Reshaping a minibinder against a Campylobacterota cytochrome c

We start with a helical minibinder of 82 residues, resting its second and third helices and nearby loops against a cytochrome c from Campylobacterota. Every structure and outcome here comes from computation, and none from measurement.

Here is the target: MKKVLLTGVMSLALSVSSLSAYDLKSNMLLLNAELREVQQSFISSDKKGVKDSIQRFAKHANDLLGNQKKFEQMLPKDKQNKSNEAVMSAQIIAHNVQIILDAVENKYNQSGKLRREESQRAYTYIEHACFRCHNIVRDEN

And here is the starting binder: GKRAIVREVRRRVRDSEESLQPEPSMRVVDEVLREGGYSPEEAVAIARQVSKLYAQEPRPKTPEEAAERVARALARVLGLSA

Residues numbered above 82 always belong to the target, and the others we discuss to the binder. The binder's M26, D30, A47 and R48 gather around Y108 in a target loop. Salt bridges join D30 to K107, R27 to D102 and R59 to E117. We compare each mutant with the best design so far, which we call the parent.

We begin with Q21->A, at a loop glutamine that grazes target R121. The predicted result is no gain and no loss, so the parent stays. Alanine brushes R121 and Y125, and the glutamine seems to contribute little in this pose.

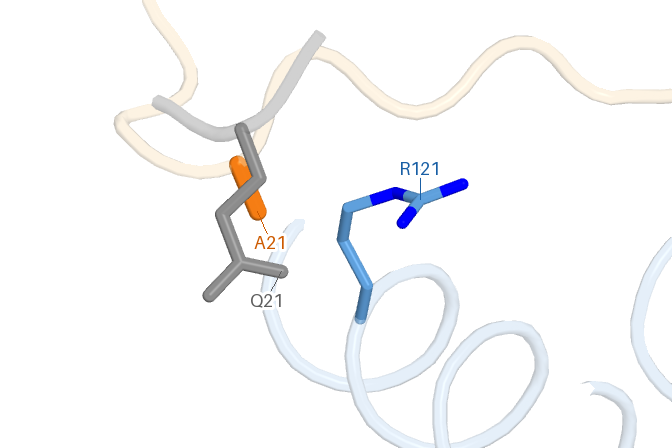
Q21->A beside target R121, with the old side chain gray, the new one orange and the target's residues blue. Only one of the repeated predictions is pictured each time, with dashes for its possible hydrogen bonds; the text counts only contacts that most of the models share.

Next comes E18->Y + R48->E. Loop residue E18 lies against Y125 and makes a backbone hydrogen bond with it, while R48, in helix 3, bonds to the K107 backbone and leans on Y108. The pair leaves the modelled hold looser. The mutant cannot be placed reliably, so we have no contacts to explain why.

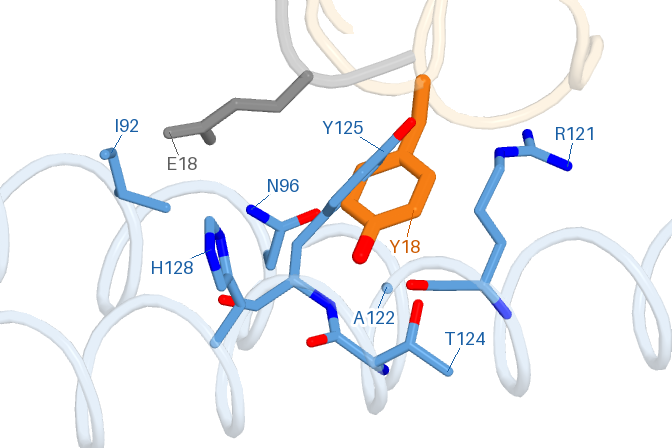
E18->Y overlaid on the parent's pose, near target N96, R121 and Y125.

Q21->K + A47->R changes the glutamine near R121 and a helix 3 alanine nestled against Y108. The predicted effect on binding is unfavorable. No dependable pose emerges. Arginine might crowd Y108, but we cannot separate its effect from the lysine's.

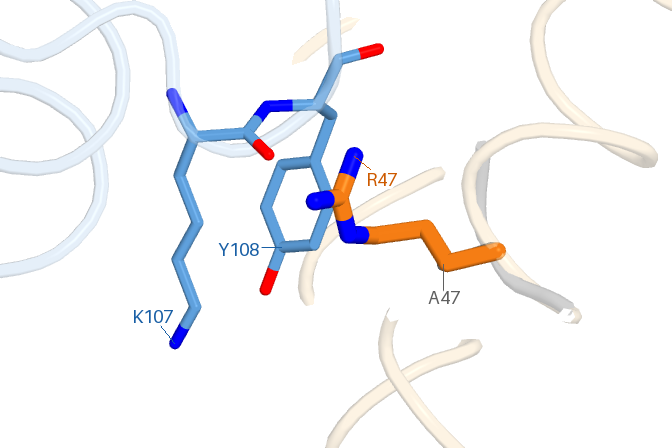
A47->R overlaid on the parent's pose, beside target K107 and Y108.

Now take E23->H, in helix 2, where the glutamate makes a backbone hydrogen bond with R121. The binder is expected to bind more tightly, and this mutant becomes the parent. Histidine keeps that bond and adds contact with L114, whose greasy side chain probably suits a ring better than a carboxylate.

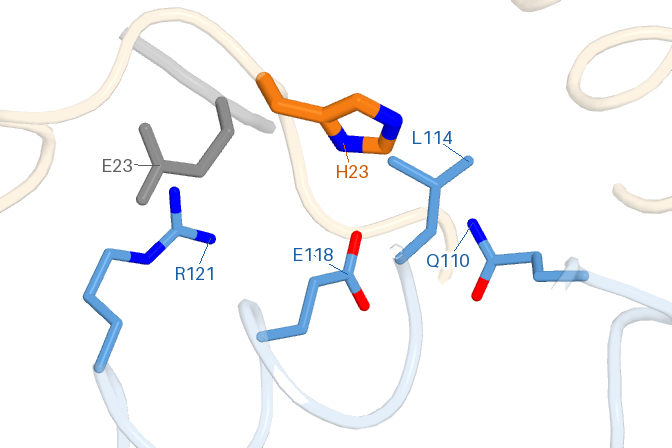
E23->H among target Q110, L114, E118 and R121.

Then we have E18->Y + P22->V + S51->A. E18 sits against Y125, P22 in helix 2 has no steady partner, and S51 in helix 3 hydrogen-bonds to Q110. The combination is predicted to favor complex formation strongly, and all three swaps carry forward.

The binder shifts. Y18 lies against H95 and Y125 and bonds to N96, while V22 meets Q110 and L114 and makes a backbone hydrogen bond with E118. A51 only skims Y108 and Q110. H23 leaves L114 and gains D102 and A103. The gain may come from this reseating as a whole, and no single swap can claim it.

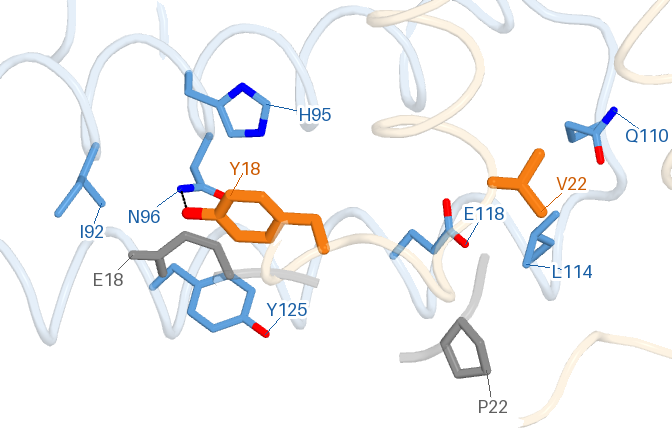
E18->Y + P22->V, with the old binder overlaid on the new pose, near target H95, N96, L114, E118 and Y125.

In Q21->K + V22->H + R48->Y, the outgoing glutamine touches E118 and R121, the valine Q110, L114 and E118, and the arginine K107 and Y108. With these swaps in place, the binder is predicted to bind far worse. Its position is uncertain, though a larger, more polar histidine plausibly fits poorly where valine sits.

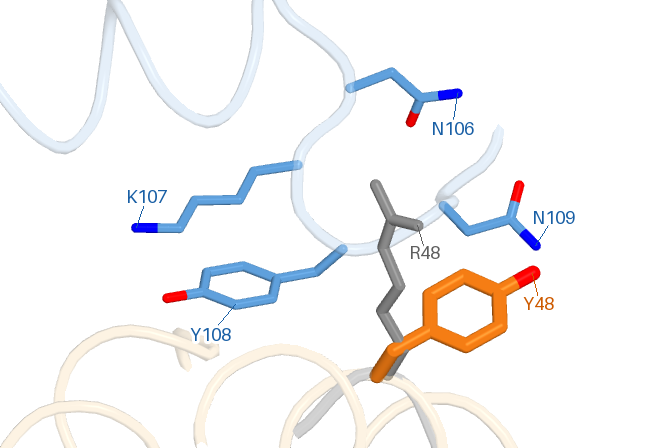
R48->Y overlaid on the parent's pose, beside target N106, K107, Y108 and N109.

Consider V22->P + H23->R + A51->S. Here V22 rests on Q110 and L114, A51 skims the target loop, and H23 bonds to E118 amid I99, D102, A103, Q110 and R115. This variant is one to drop, with far weaker predicted binding.

The pose moves, and several early contacts return. P22 just grazes R121, S51 bonds to Q110, and R23 reaches L114, E117 and R121. Y18 loses H95 and N96, which suggests that this tyrosine is not enough to hold the parent's arrangement.

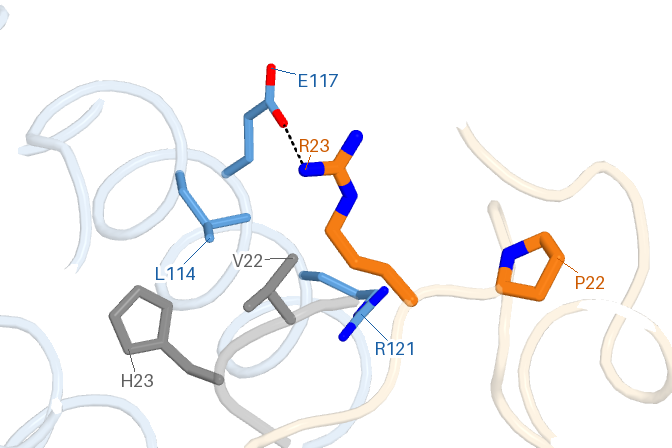
V22->P + H23->R, with the old binder overlaid on the new pose, near target L114, E117 and R121.

P24->Y + E64->D replaces a helix 2 proline touching I99 and a helix 4 glutamate with no steady target contact. The pair leaves the modelled hold tighter, and both swaps join the parent. Y24 lies against H95, while D64 remains out of contact. Q21 trades E118 for I99 and hydrogen bonds to H95 and N96, as Y18 lets go of N96 and Y125. Aromatic packing at H95 is a reasonable explanation, although neither swap is tested alone.

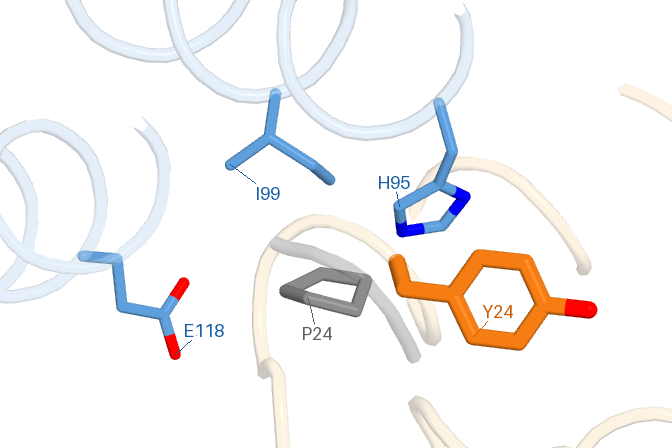
P24->Y with target H95, I99 and E118.

E17->R reverses the charge of a loop residue that has no steady partner. The computed effect on binding is essentially null, and we keep E17. Arginine only brushes I92, a hydrophobic residue with little to offer a charge.

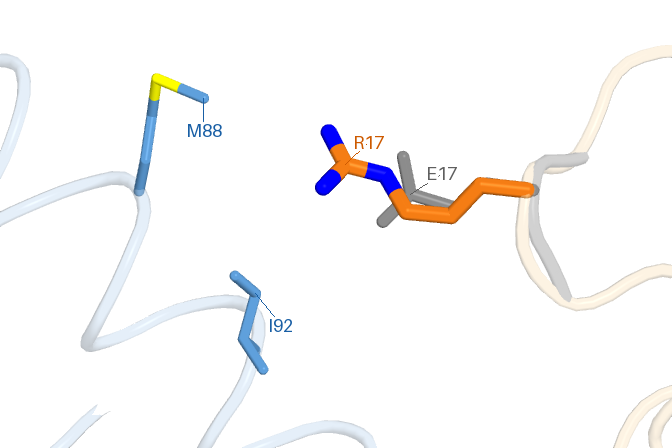
E17->R near target M88 and I92.

Now for L20->F + Q21->M + R48->Y. Loop residue L20 grazes E118, Q21 bonds to H95 and N96, and R48 holds the target loop from K107 to N109. The binder is expected to bind far less tightly, and no clear pose is found. Methionine cannot reproduce glutamine's side-chain hydrogen bonds, which may matter, but either new ring could also contribute.

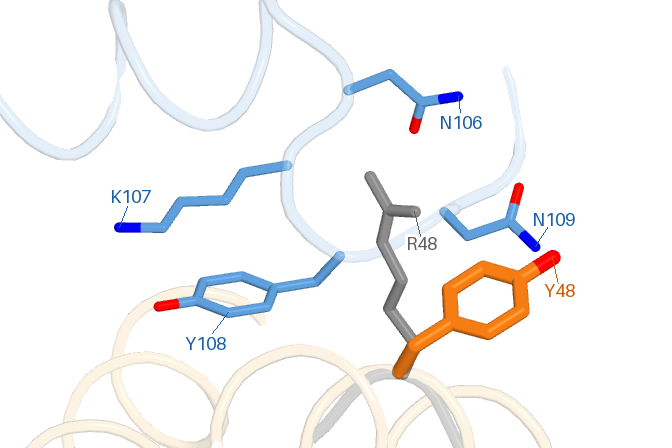
R48->Y superimposed on the parent's pose, with target N106 through N109.

R48->Q changes only that arginine, with its bond to the K107 backbone and its contacts with Y108 and N109. The prediction leaves complex formation about unaffected, so R48 stays. Glutamine makes the same contacts, suggesting that a long hydrogen-bond donor serves here with or without a positive charge.

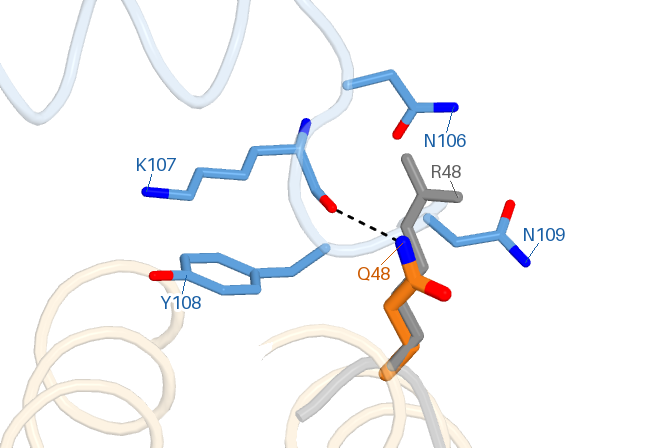
R48->Q beside target N106, K107, Y108 and N109.

V22->A + D30->T alters two helix 2 residues: the valine against L114 and E118, and the aspartate that pairs with K107 and bonds to Y108. With both in place, predicted binding is much worse. A22 and T30 keep the hydrogen bonds to E118 and Y108, but their packing and the salt bridge disappear, and Q21 loses H95 and I99. Lost bulk, lost charge or both could be responsible.

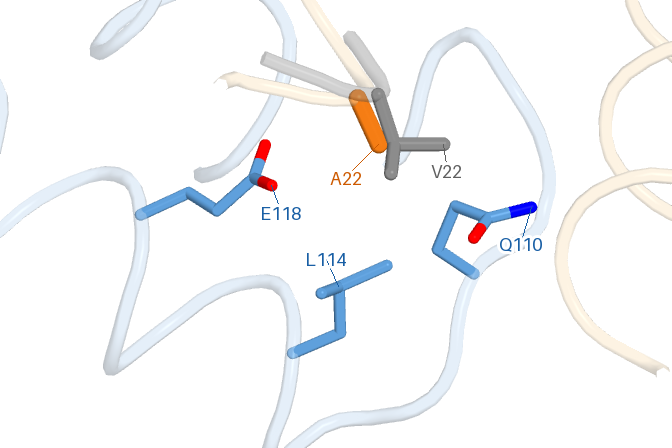
V22->A beside target Q110, L114 and E118.

With I46->K we turn to a helix 3 isoleucine that makes no lasting target contact. The variant brings neither gain nor loss in predicted binding, and the parent stands. Lysine finds no partner either, presumably because this position lies outside the interface.

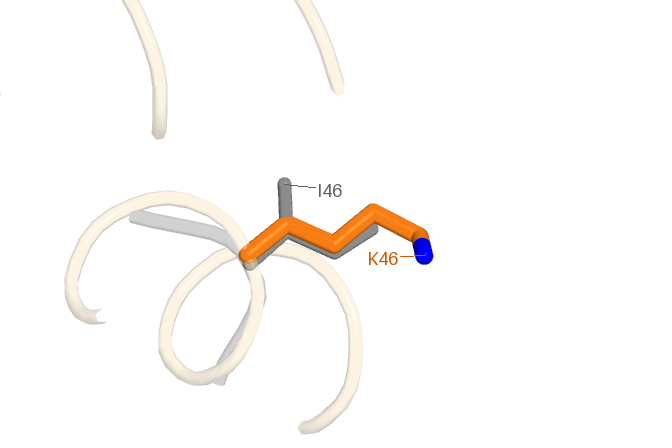
I46->K, with no target residue near enough to draw.

V22->Y + D30->M + A47->V changes the valine beside L114, the aspartate paired with K107 and the alanine against Y108. The modelled hold becomes far looser, and the binder has no trustworthy placement. All three side chains grow and a negative charge is removed, so crowding and a missing salt bridge are both possible causes.

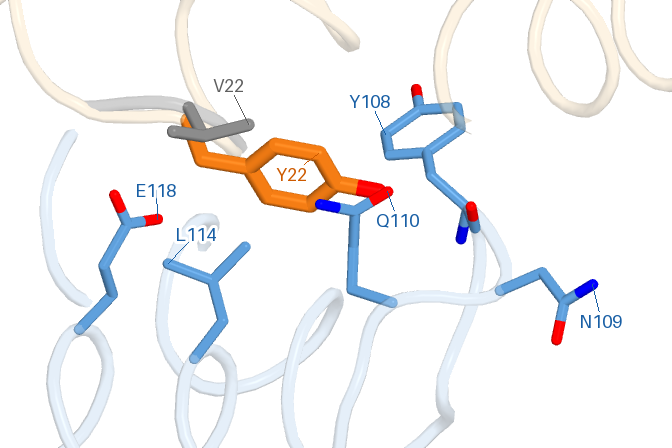
V22->Y overlaid on the parent's pose, near target Y108, Q110, L114 and E118.

A51->N replaces the helix 3 alanine that lightly touches Y108 and Q110. The predicted effect is strongly unfavorable. Asparagine does press against Q110 and hydrogen-bond to it, but Q21 loses I99 and H23 loses a hydrogen bond to E118. A new local bond apparently comes at the expense of the fit elsewhere.

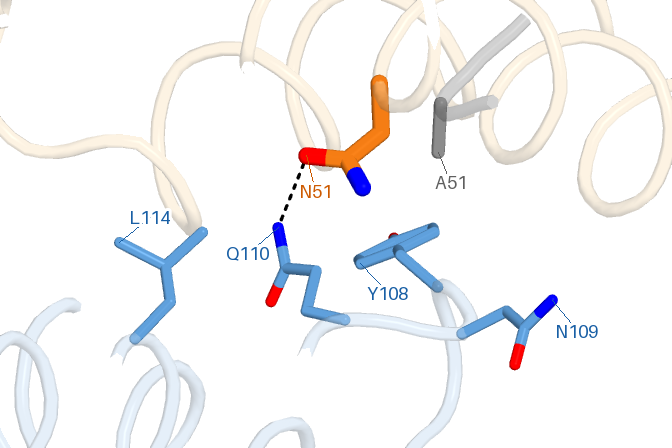
A51->N among target Y108, N109, Q110 and L114.

In Q21->A + D30->E + A51->V, we change the glutamine bonded to H95 and N96, the aspartate holding K107 and Y108, and that same alanine. The binder is expected to bind much less tightly. A21 gives up those bonds and merely grazes E118. E30 keeps its salt bridge and hydrogen bond but approaches the negative D102, V51 presses on Y108, and R27 loses its bond to H95. Any of these could hurt. Alanine at 21 is neutral in the starting design, but there the glutamine has no such bonds to lose.

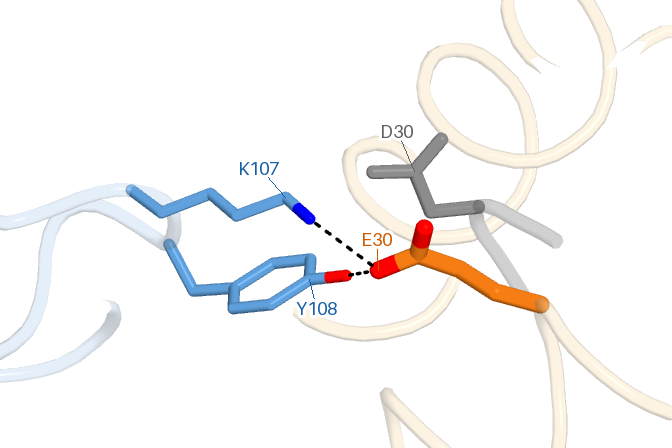
D30->E beside target K107 and Y108.

V44->E replaces a helix 3 valine in glancing contact with K107. The swap is predicted to disfavor complex formation strongly. Glutamate lies against the lysine without forming a salt bridge, and the binder shifts: E17 pairs with R121, Y18 loses H95, and Q21 loses its bonds to H95 and N96. Those losses probably outweigh the gains, though the contacts do not tell us why the binder moves.

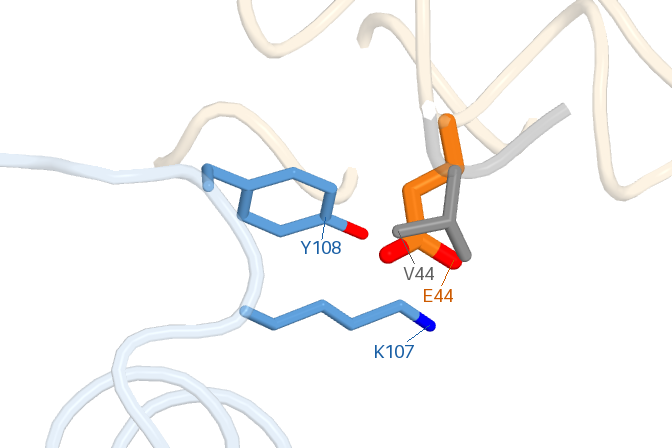
V44->E beside target K107 and Y108.

The best design overall therefore carries E18->Y + P22->V + E23->H + P24->Y + S51->A + E64->D. It is predicted to bind far better than the start, and its interface is modelled with confidence.

Here is its sequence: GKRAIVREVRRRVRDSEYSLQVHYSMRVVDEVLREGGYSPEEAVAIARQVAKLYAQEPRPKTPDEAAERVARALARVLGLSA

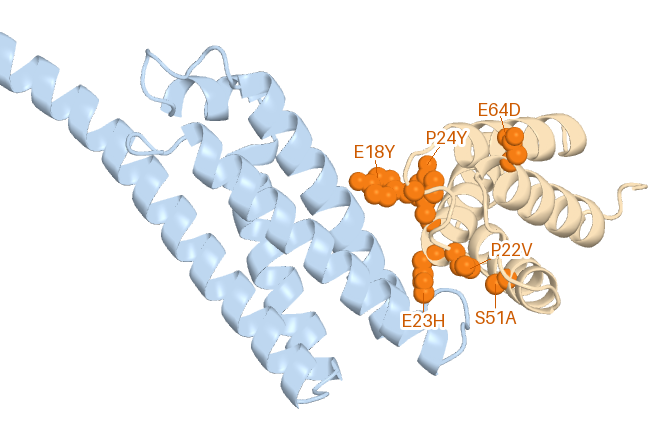
The whole final complex, with the target pale blue, the binder pale orange and side chains that differ from the start as orange spheres.

So what does this target want? Along its helices, the predictions favor aromatic rings at binder positions 18 and 24 against H95, and a glutamine at 21 bonding to H95 and N96. They favor a compact hydrophobic residue at 22 against L114 and a histidine at 23 bonded to E118. R27 adds a bond to H95, and R59 supplies positive charge for E117 and E118. Many of these preferences rest on combined swaps or on contacts alone.

At the target loop, the favored arrangement surrounds Y108 with methionine at 26, a small residue at 47, arginine or glutamine at 48, and an aspartate at 30 that also pairs with K107. Position 51 does best as alanine. The predictions argue against asparagine at 51, glutamate at 44, and combinations that replace V22 or D30 or put tyrosine or glutamate at 48. Above all, they favor keeping both patches seated together over adding a contact at one that disturbs the other.